User: The target is a bacterial superoxide dismutase, an enzyme that clears superoxide radicals.

Its sequence: MLELPPLPYEQDALEPHISAKTLSFHYGKHHKGYVDKANSMIEGTDLEKLGLIELIRKAAADGSKKGLFNNAAQIWNHDFYWHSMAPKGGGEPKGALAKKIAEDFGSFDDFKKAFKDAGAGQFGSGYAWLVIGADGKLKVYGTANAETPIADTKDVPLMTTDVWEHTYYLDYQNRRPDYLDVFLDKLVNWEFAEANFEKAGRQTA

The starting antibody Fv: VH: EVQLVQSGAEVKKPGSSVKVSCKASGYTFEEFPMHWVRQAPGQGLEWIGEIITWVDEPKYNQKFKDRATLTVDKSTSTAYMELSSLRSEDTAVYYCARPIGGGDGFALGVWGQGTLVTVSS VL: DIQMTQSPSSVSASVGDRVTITCKASQSIDDLLAWYQQKPGKSPKLLIYKASNLASGVPSRFSDSGSGTDFTLTISSLQPEDFATYFCQQEKDLPLTFGGGTKVEIK

The predicted pose of the binder on its target:
């Protein structure tokens, strides 16, 4: 049975950029709702014993399990999103990831533009991702709804931002681009992204 | 398929109230705000307000803030618009509408069929 | 509030004609403009959002040009099903505000 992952900070820790009210509903209702729904789908079945990533990949491979995939992927996506942010986050990465961003995007500013374009250009709800591919290159793209790079093994996600309306609407209304600017400048957890990059490098080497 | 189905036409006397319902189907109700717009006969469109369904919190056009009340019933996926102290100039078709989603702007992609409210003495 | 001025109020046209409708905002709305089509007794139908994006299922004969304060809806070759009233809406700020409408009538 799946558990709601803990929030890595207090519900007011992202103020003033994301309100405590937004986090209380986004985590306490939306994220929790995906856990409850996924558990209702697997209870009493052979899927009940699977870990979350294994469940996501199995559901992704079976077109008859789209509802399970959507709910299970959203559990993982939201947990990854919470860890992609930090109180007093933002700024620039400093380690090997900073060098890699400059190599693959040209500059940190070019990366920010590409990431913001991916998030703002994602039609409807979804996520924007920074990943590293099997070719060892960093990429930025958006995904629709519950879609996620961990559904297979092609791309390794380094960090993400959620662009579903319930993520930013209370604080930014229709201004998703403003939310994306604040995410990049004030929220992104580059230590988390760096750790993921280092881990991916050990696996691909 | 995404649908917004509204309650039927109403005839009201001045000074009374009306409550229009809007039942949503084909999507997760609590993942989108709901807007309310009216159109007087032969006239243009006028925004009344929106309700942020997952927090149950409305925002109103200043013109209506003292008379309009927007609510939701999450268990039935239904939005409500109540307008009090009705006057003859409140005669209009009242629409609920949902945005297209994806955070750039306030374009309204799905509309209810409309509810005619006639205010006459 | 952002005021939307739409012109003309009506157009008489024949099938195959090019029809243009203008919409002017009282302040810059960037590209945040929507166009709606409304037939008698029906609810509005979204045609265009964020100025340049066709809504799903809308024919390519509908287009918008402009940004900032001045926008133009063009129907490149009017079809029988295009006789309707058209509204612009600014998408930038609450309260949402609409143009006064343009009725496109058969000549």
């Amino acid at each position: 049975m799946l558990e709601l992952p803990p929030l890595p900070y207090e519900q007011d820790a992202l103020e003033p950029h994301i309100s405590a009210k937004t986090l209380s509903f986004h985590y306490g209702k939306h994220h929790k709702g995906y856990v409850d729904k996924a558990n209702s789908m697997i209870e009493g079945t052979d899927l009940e014993k699977l870990g979350l990533i294994e469940l996501i990949r199995k559901a992704a491979a079976d077109g008859s399990k789209k509802g399970l995939f959507n709910n299970a992927a959203q559990i993982w996506n939201h947990d990854f999103y919470w860890h992609s942010m930090a109180p007093k986050g933002g700024g620039e990465p400093k380690g090997a990831l900073a060098k890699k961003i400059a190599e693959d995007f040209g500059s940190f500013d070019d990366f920010k533009k590409a990431f913001k374009d991916a998030g703002a250009g994602q039609f409807g709800s979804g996520y924007a991702w920074l990943v590293i591919g099997a070719d060892g290159k960093l990429k930025v793209y958006g995904t629709a709804n519950a879609e996620t790079p961990i559904a297979d093994t092609k791309d390794v996600p380094l960090m993400t931002t959620d662009v579903w309306e319930h993520t930013y609407y209370l604080d930014y209304q229709n201004r998703r681009p403003d939310y994306l600017d604040v995410f990049l400048d004030k929220l992104v957890n580059w230590e988390f992204a760096e750790a993921n990059f280092e881990k991916a490098g050990r696996q691909t080497a | 398929e995404v649908q917004l189905v509204q309650s039927g036409a109403e005839v009201k006397k001045p000074g009374s109230s009306v409550k229009v319902s809007c039942k949503a189907s084909g999507y997760t109700f609590e993942e989108f705000p709901m807007h309310w717009v009216r159109q007087a006969p032969g006239q243009g469109l006028e925004w009344i307000g929106e309700i942020i369904t997952w927090v149950d919190e409305p925002k109103y056009n200043q013109k209506f803030k003292d008379r309009a009340t927007l609510t939701v019933d999450k268990s039935t996926s239904t939005a409500y618009m109540e307008l009090s102290s009705l006057r003859s100039e409140d005669t209009a078709v009242y629409y609920c509408a949902r945005p297209i989603g994806g955070g750039d702007g306030f374009a309204l992609g799905v509309w209810g069929q409309g509810t005619l409210v006639t205010v006459s003495s | 509030d952002i005021q939307m001025t739409q012109s003309p109020s009506s157009v008489s046209a024949s099938v195959g004609d090019r029809v243009t409708i203008t919409c002017k905002a009282s302040q810059s709305i960037d590209d945040l403009l929507a166009w709606y089509q409304q037939k008698p007794g029906k609810s509005p139908k979204l045609l265009i959002y964020k100025a340049s994006n066709l809504a799903s299922g809308v024919p390519s004969r509908f287009s918008d040009s402009g940004s900032g304060t001045d926008f133009t809806l063009t129907i490149s070759s009017l079809q029988p099903e295009d006789f309707a009233t058209y509204f612009c809406q600014q998408e930038k700020d609450l309260p949402l505000t609409f143009g006064g409408g343009t009725k496109v009538e058969i000549k």

Where does the antibody sit?

Advisor: On a largely helical surface that includes target Lys21, Phe25, Tyr169 and Leu170, with Phe123 and Asn174 in nearby loops. Numbering is sequential along each chain. All structures and binding outcomes here are computed, not measured, and may be mistaken.

User: Evaluate heavy-chain E57I/G105P: is it predicted to be a better binder, a worse binder, or equivalent? Glu57 forms a salt bridge with target Lys21, and Gly105 grazes target Asn174.

Advisor: A better binder, by prediction, so this candidate becomes the incumbent, the design to build on. Heavy-chain Ile57 rests against target Lys21 and Leu170, and heavy-chain Pro105 against target Tyr169 and Asn174. The pose shifts: heavy-chain Gly102 gains a backbone hydrogen bond with target Gly124, while heavy-chain Glu31 loses its bond to target Tyr34. The added packing may help, but neither substitution is isolated.

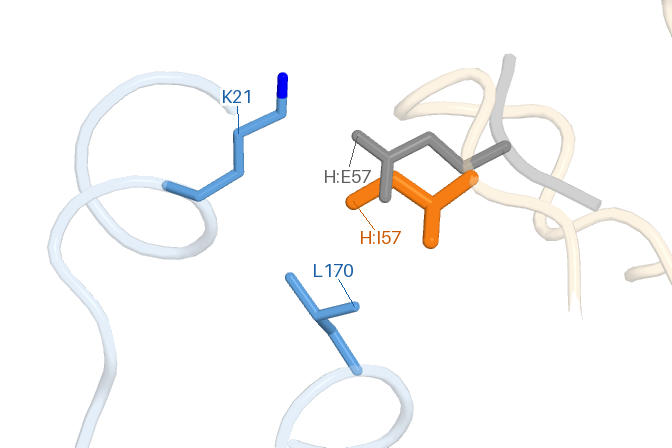
Heavy-chain E57I beside target Lys21 and Leu170, with the old side chain gray, the new one orange and target residues blue. Each close-up shows one of several predicted models, with close polar atoms joined by dashes; some don't hold up in repeat predictions, and the text doesn't count them.

User: Would heavy-chain I52F/V55E be predicted to bind better or worse than the incumbent? Ile52 contacts target Tyr169 and Leu170; Val55 contacts target Lys21, Phe25 and Leu170.

Advisor: Far worse, as modelled. No reliable pose emerges, so the new contacts are unknown. A ring may crowd this greasy patch, and a carboxylate would be costly to bury there.

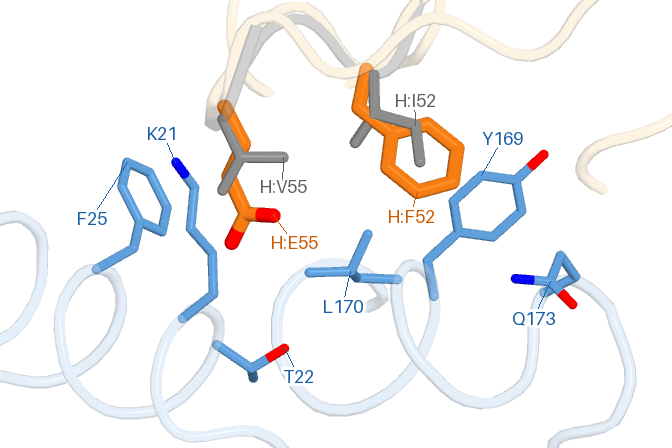
Heavy-chain I52F/V55E laid onto the earlier pose, near target Lys21, Phe25, Tyr169 and Leu170.

User: True or false: heavy-chain T28I/I57E/F106L weakens predicted binding. Thr28 has no steady contact, Ile57 meets target Lys21 and Leu170, and Phe106 lies against target Tyr169 and Asn174.

Advisor: True, predicted binding becomes much weaker, with no dependable pose. Leucine may be a poor replacement for the broad aromatic face, though the other substitutions could contribute.

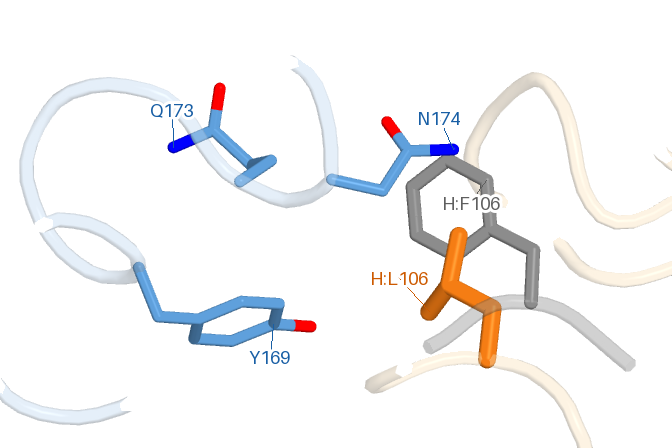
Heavy-chain F106L beside target Tyr169, Gln173 and Asn174.

User: Evaluate heavy-chain W54N/G103H: better, worse or equivalent, as modelled? Trp54 nestles against target Phe25, His166 and Tyr169; Gly103 brushes target Gly124, Glu165 and Arg176.

Advisor: A far worse binder in the prediction, and its placement is uncertain. Asparagine probably cannot fill the space tryptophan leaves, and histidine may crowd the CDR-H3 loop.

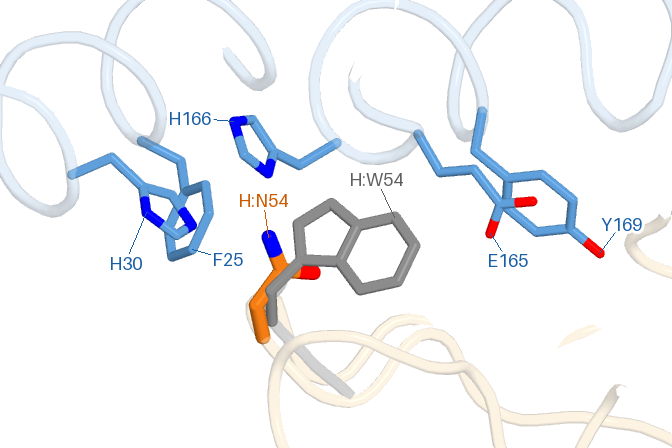
Heavy-chain W54N laid onto the earlier pose, among target Phe25, His30, His166 and Tyr169.

User: Would heavy-chain I57E/G103L be expected to bind better or worse? Ile57 leans on target Lys21 and Leu170, while Gly103 skims target Gly124, Glu165 and Arg176.

Advisor: It is expected to bind much worse than the incumbent. Heavy-chain Glu57 regains its salt bridge and still touches target Leu170, and heavy-chain Leu103 reaches target Phe123. However, heavy-chain Gly102 loses its backbone bond to target Gly124, which suggests that the added bulk displaces the loop.

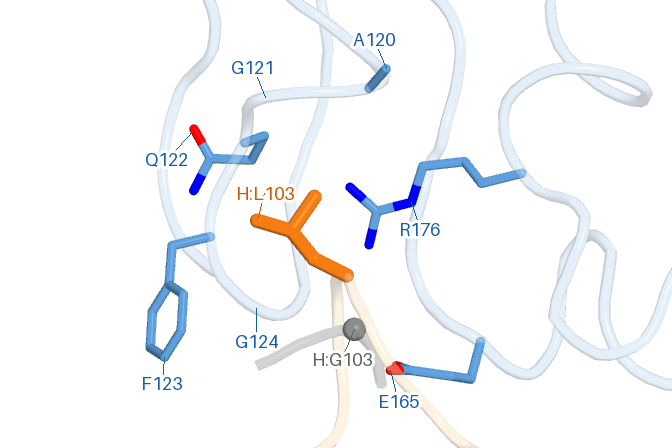
Heavy-chain G103L near target Phe123, Gly124, Glu165 and Arg176.

User: True or false: heavy-chain I57L/G103S, replacing the same two residues with the same contacts, is expected to make a weaker binder.

Advisor: True, it is predicted to be far weaker, with no trustworthy pose. Even serine may be too much where the loop seems to need glycine's small size or backbone freedom, although leucine's different branching could also matter.

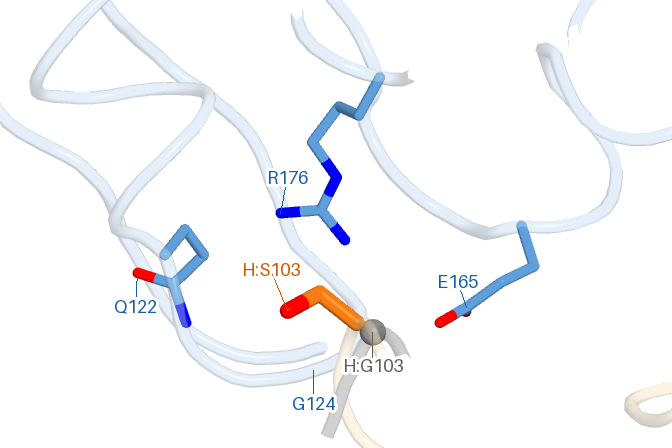
Heavy-chain G103S near target Gln122, Gly124, Glu165 and Arg176.

User: Evaluate heavy-chain P33E/I57T: better, worse or equivalent, by prediction? Pro33 sits against target Tyr169, and Ile57 against target Lys21 and Leu170.

Advisor: About equivalent, as computed, so the incumbent stays. Heavy-chain Glu33 keeps the packing and hydrogen-bonds to target Tyr169, but approaches the like charge of target Glu165. Heavy-chain Thr57 hydrogen-bonds to target Lys21 and touches target Leu170. The new bonds and the repulsion may cancel.

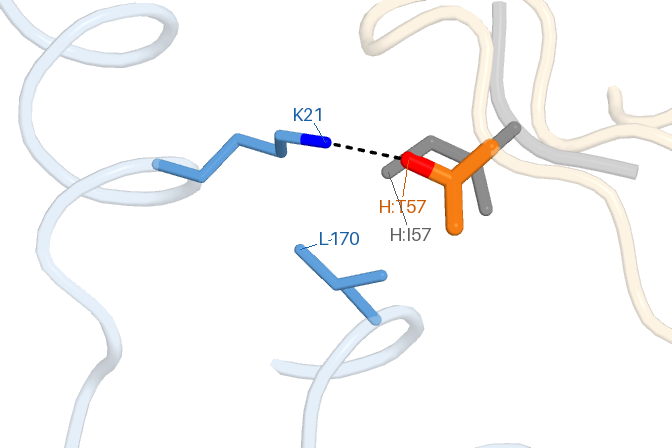
Heavy-chain I57T beside target Lys21 and Leu170.

User: Is heavy-chain I52L/W54F/P105G predicted to bind better or worse? All three original residues contact target Tyr169. Ile52 also meets target Leu170, Trp54 target Phe25 and His166, and Pro105 target Asn174.

Advisor: Far worse by prediction, and the pose is unresolved. The CDR-H2 substitutions stay hydrophobic, so exact shape may matter around target Tyr169, but no single change can be blamed.

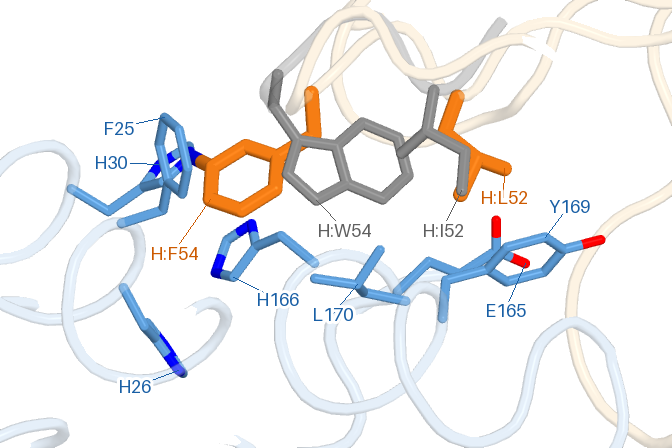
Heavy-chain I52L/W54F among target Phe25, His30, His166, Tyr169 and Leu170.

User: True or false: heavy-chain E30D/F106S weakens computed binding. Glu30 just reaches target Phe25, and Phe106 covers target Tyr169 and Asn174.

Advisor: True, modelled binding falls sharply, without a reliable pose. Losing the ring seems a likelier cause than shortening a peripheral acid.

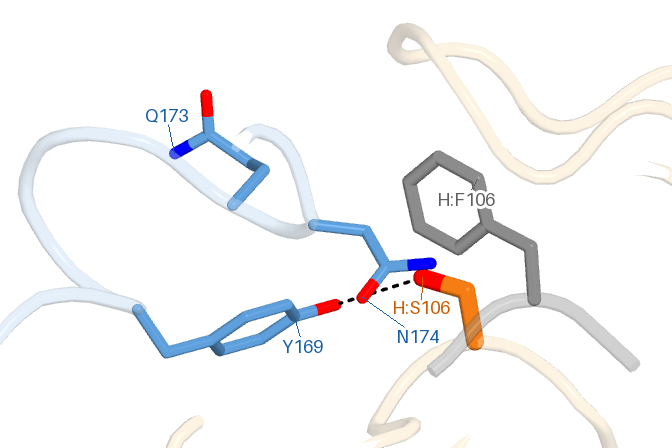
Heavy-chain F106S beside target Tyr169, Gln173 and Asn174.

User: Evaluate heavy-chain V55F/I57F: better, worse or equivalent, as computed? Val55 and Ile57 both contact target Lys21 and Leu170, and Val55 also meets target Phe25.

Advisor: A much worse binder, as predicted, with no settled placement. Two rings probably overfill a space that suits smaller side chains, however hydrophobic they are.

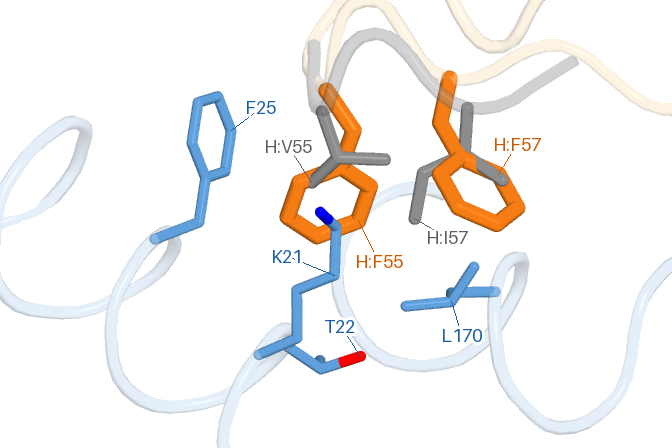
Heavy-chain V55F/I57F beside target Lys21, Thr22, Phe25 and Leu170.

User: Would heavy-chain K59L/F106N be expected to bind better or worse? Lys59 lightly touches target Leu170 and Gln173; Phe106 rests on target Tyr169 and Asn174.

Advisor: Far worse than the incumbent in the prediction, and the pose is doubtful. Leucine, serine and asparagine at heavy-chain 106 all accompany large losses, which points to the ring, though each comes with other substitutions.

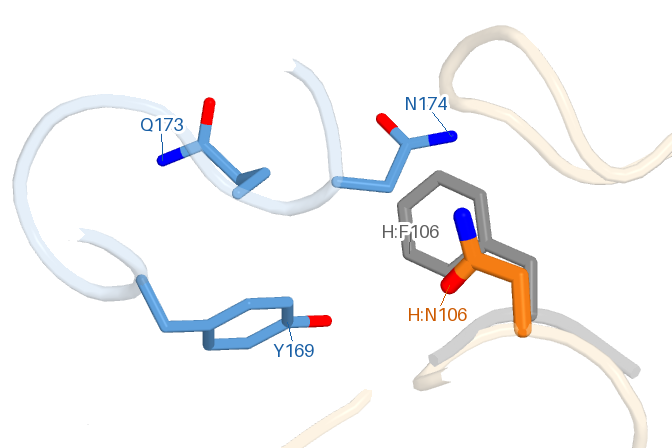
Heavy-chain F106N beside target Tyr169, Gln173 and Asn174.

User: True or false: heavy-chain E31M/V55E is predicted to make a weaker binder. Glu31 grazes target Trp164 and Glu165, and Val55 sits among target Lys21, Phe25 and Leu170.

Advisor: True, it is expected to be far weaker. No dependable contacts are available, but V55E again accompanies a large loss, consistent with a penalty for charge beside target Phe25 and Leu170. The methionine's share is unknown.

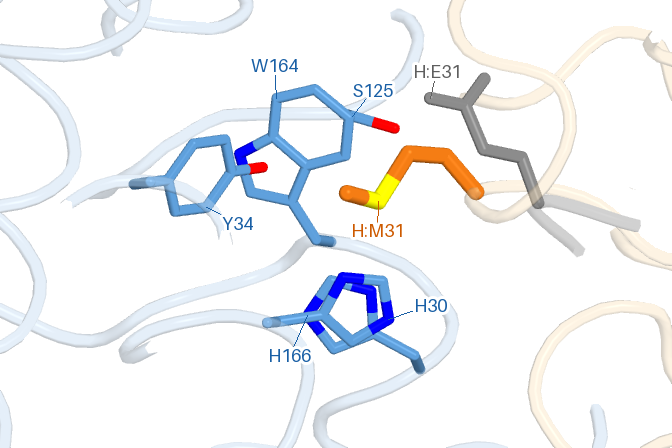
Heavy-chain E31M near target His30, Tyr34, Trp164 and His166.

User: Evaluate heavy-chain I57E/G102S: better, worse or equivalent, by prediction? Ile57 contacts target Lys21 and Leu170, and Gly102 shares a backbone hydrogen bond with target Gly124.

Advisor: A better binder, as modelled, and both substitutions carry forward. Heavy-chain Glu57 restores the salt bridge to target Lys21, while heavy-chain Ser102 keeps the backbone bond and adds contact with target Phe123. Pairing those charges while keeping the loop anchored may explain the gain, but the credit cannot be divided.

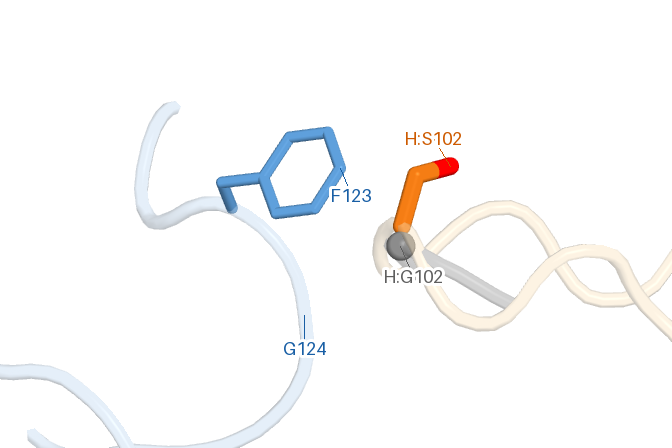
Heavy-chain G102S beside target Phe123 and Gly124.

User: Would heavy-chain P99L/P105G with light-chain A55Q be predicted to bind better or worse than this incumbent? Heavy-chain Pro105 lies against target Tyr169 and Asn174; the other two residues make no steady contact.

Advisor: Better, by prediction, making it the new incumbent. Heavy-chain Gly105 forms a backbone hydrogen bond with target Asn174, heavy-chain Leu99 grazes target Tyr169, and light-chain Gln55 has no steady contact. Heavy-chain Phe32 gains target Glu165, heavy-chain Trp54 trades target Phe25 for His30 and Glu165, and heavy-chain Ser102 loses both its contacts. CDR-H3 may settle into a better fit, though the contacts do not reveal which substitution is responsible.

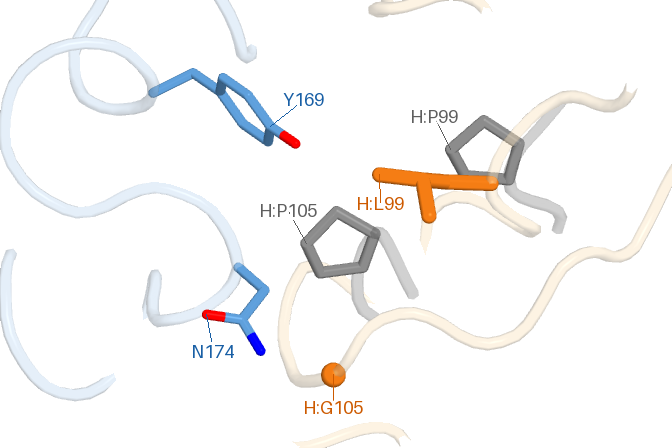
Heavy-chain P99L/P105G near target Tyr169 and Asn174, with the old binder laid onto the new pose.

User: Which design is best overall?

Advisor: This incumbent, predicted to bind far better than the start. It carries heavy-chain P99L/G102S and light-chain A55Q, with heavy-chain 57 and 105 back at their original residues.

Its sequence: VH: EVQLVQSGAEVKKPGSSVKVSCKASGYTFEEFPMHWVRQAPGQGLEWIGEIITWVDEPKYNQKFKDRATLTVDKSTSTAYMELSSLRSEDTAVYYCARLIGSGDGFALGVWGQGTLVTVSS VL: DIQMTQSPSSVSASVGDRVTITCKASQSIDDLLAWYQQKPGKSPKLLIYKASNLQSGVPSRFSDSGSGTDFTLTISSLQPEDFATYFCQQEKDLPLTFGGGTKVEIK

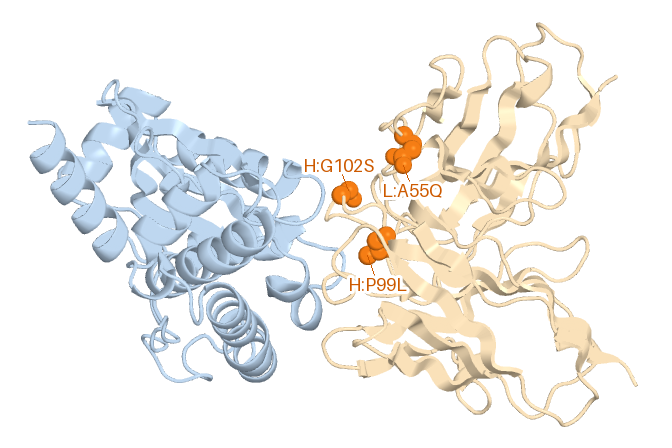
The whole final complex, with the target pale blue, the binder pale orange and side chains that differ from the start as orange spheres.

User: What does this target want from a binder?

Advisor: The predictions favor closely fitted packing around target Tyr169 and Leu170, supplied by heavy-chain Pro33, Ile52, a large aromatic Trp54 and a small nonpolar Val55. Heavy-chain Glu50 hydrogen-bonds to that tyrosine, heavy-chain Phe106 sets a ring against target Asn174, and heavy-chain Ile100 meets target Phe123.

They also favor backbone hydrogen bonds from heavy-chain Gly101, Gly103 and Gly105 to target Gly124, Arg176 and Asn174 respectively, with light-chain Glu91 and Lys92 also bonding to that asparagine. Acids complement the basic residues: light-chain Asp93 pairs with target Arg175, and heavy-chain Glu57 with target Lys21, although isoleucine and threonine appear tolerable there.

On the heavy chain, the predictions argue against charge or bulk at 55, reshaping 52, shrinking 54, removing the ring at 106 and adding a side chain at 103. Each warning is an inference, since every candidate combines substitutions.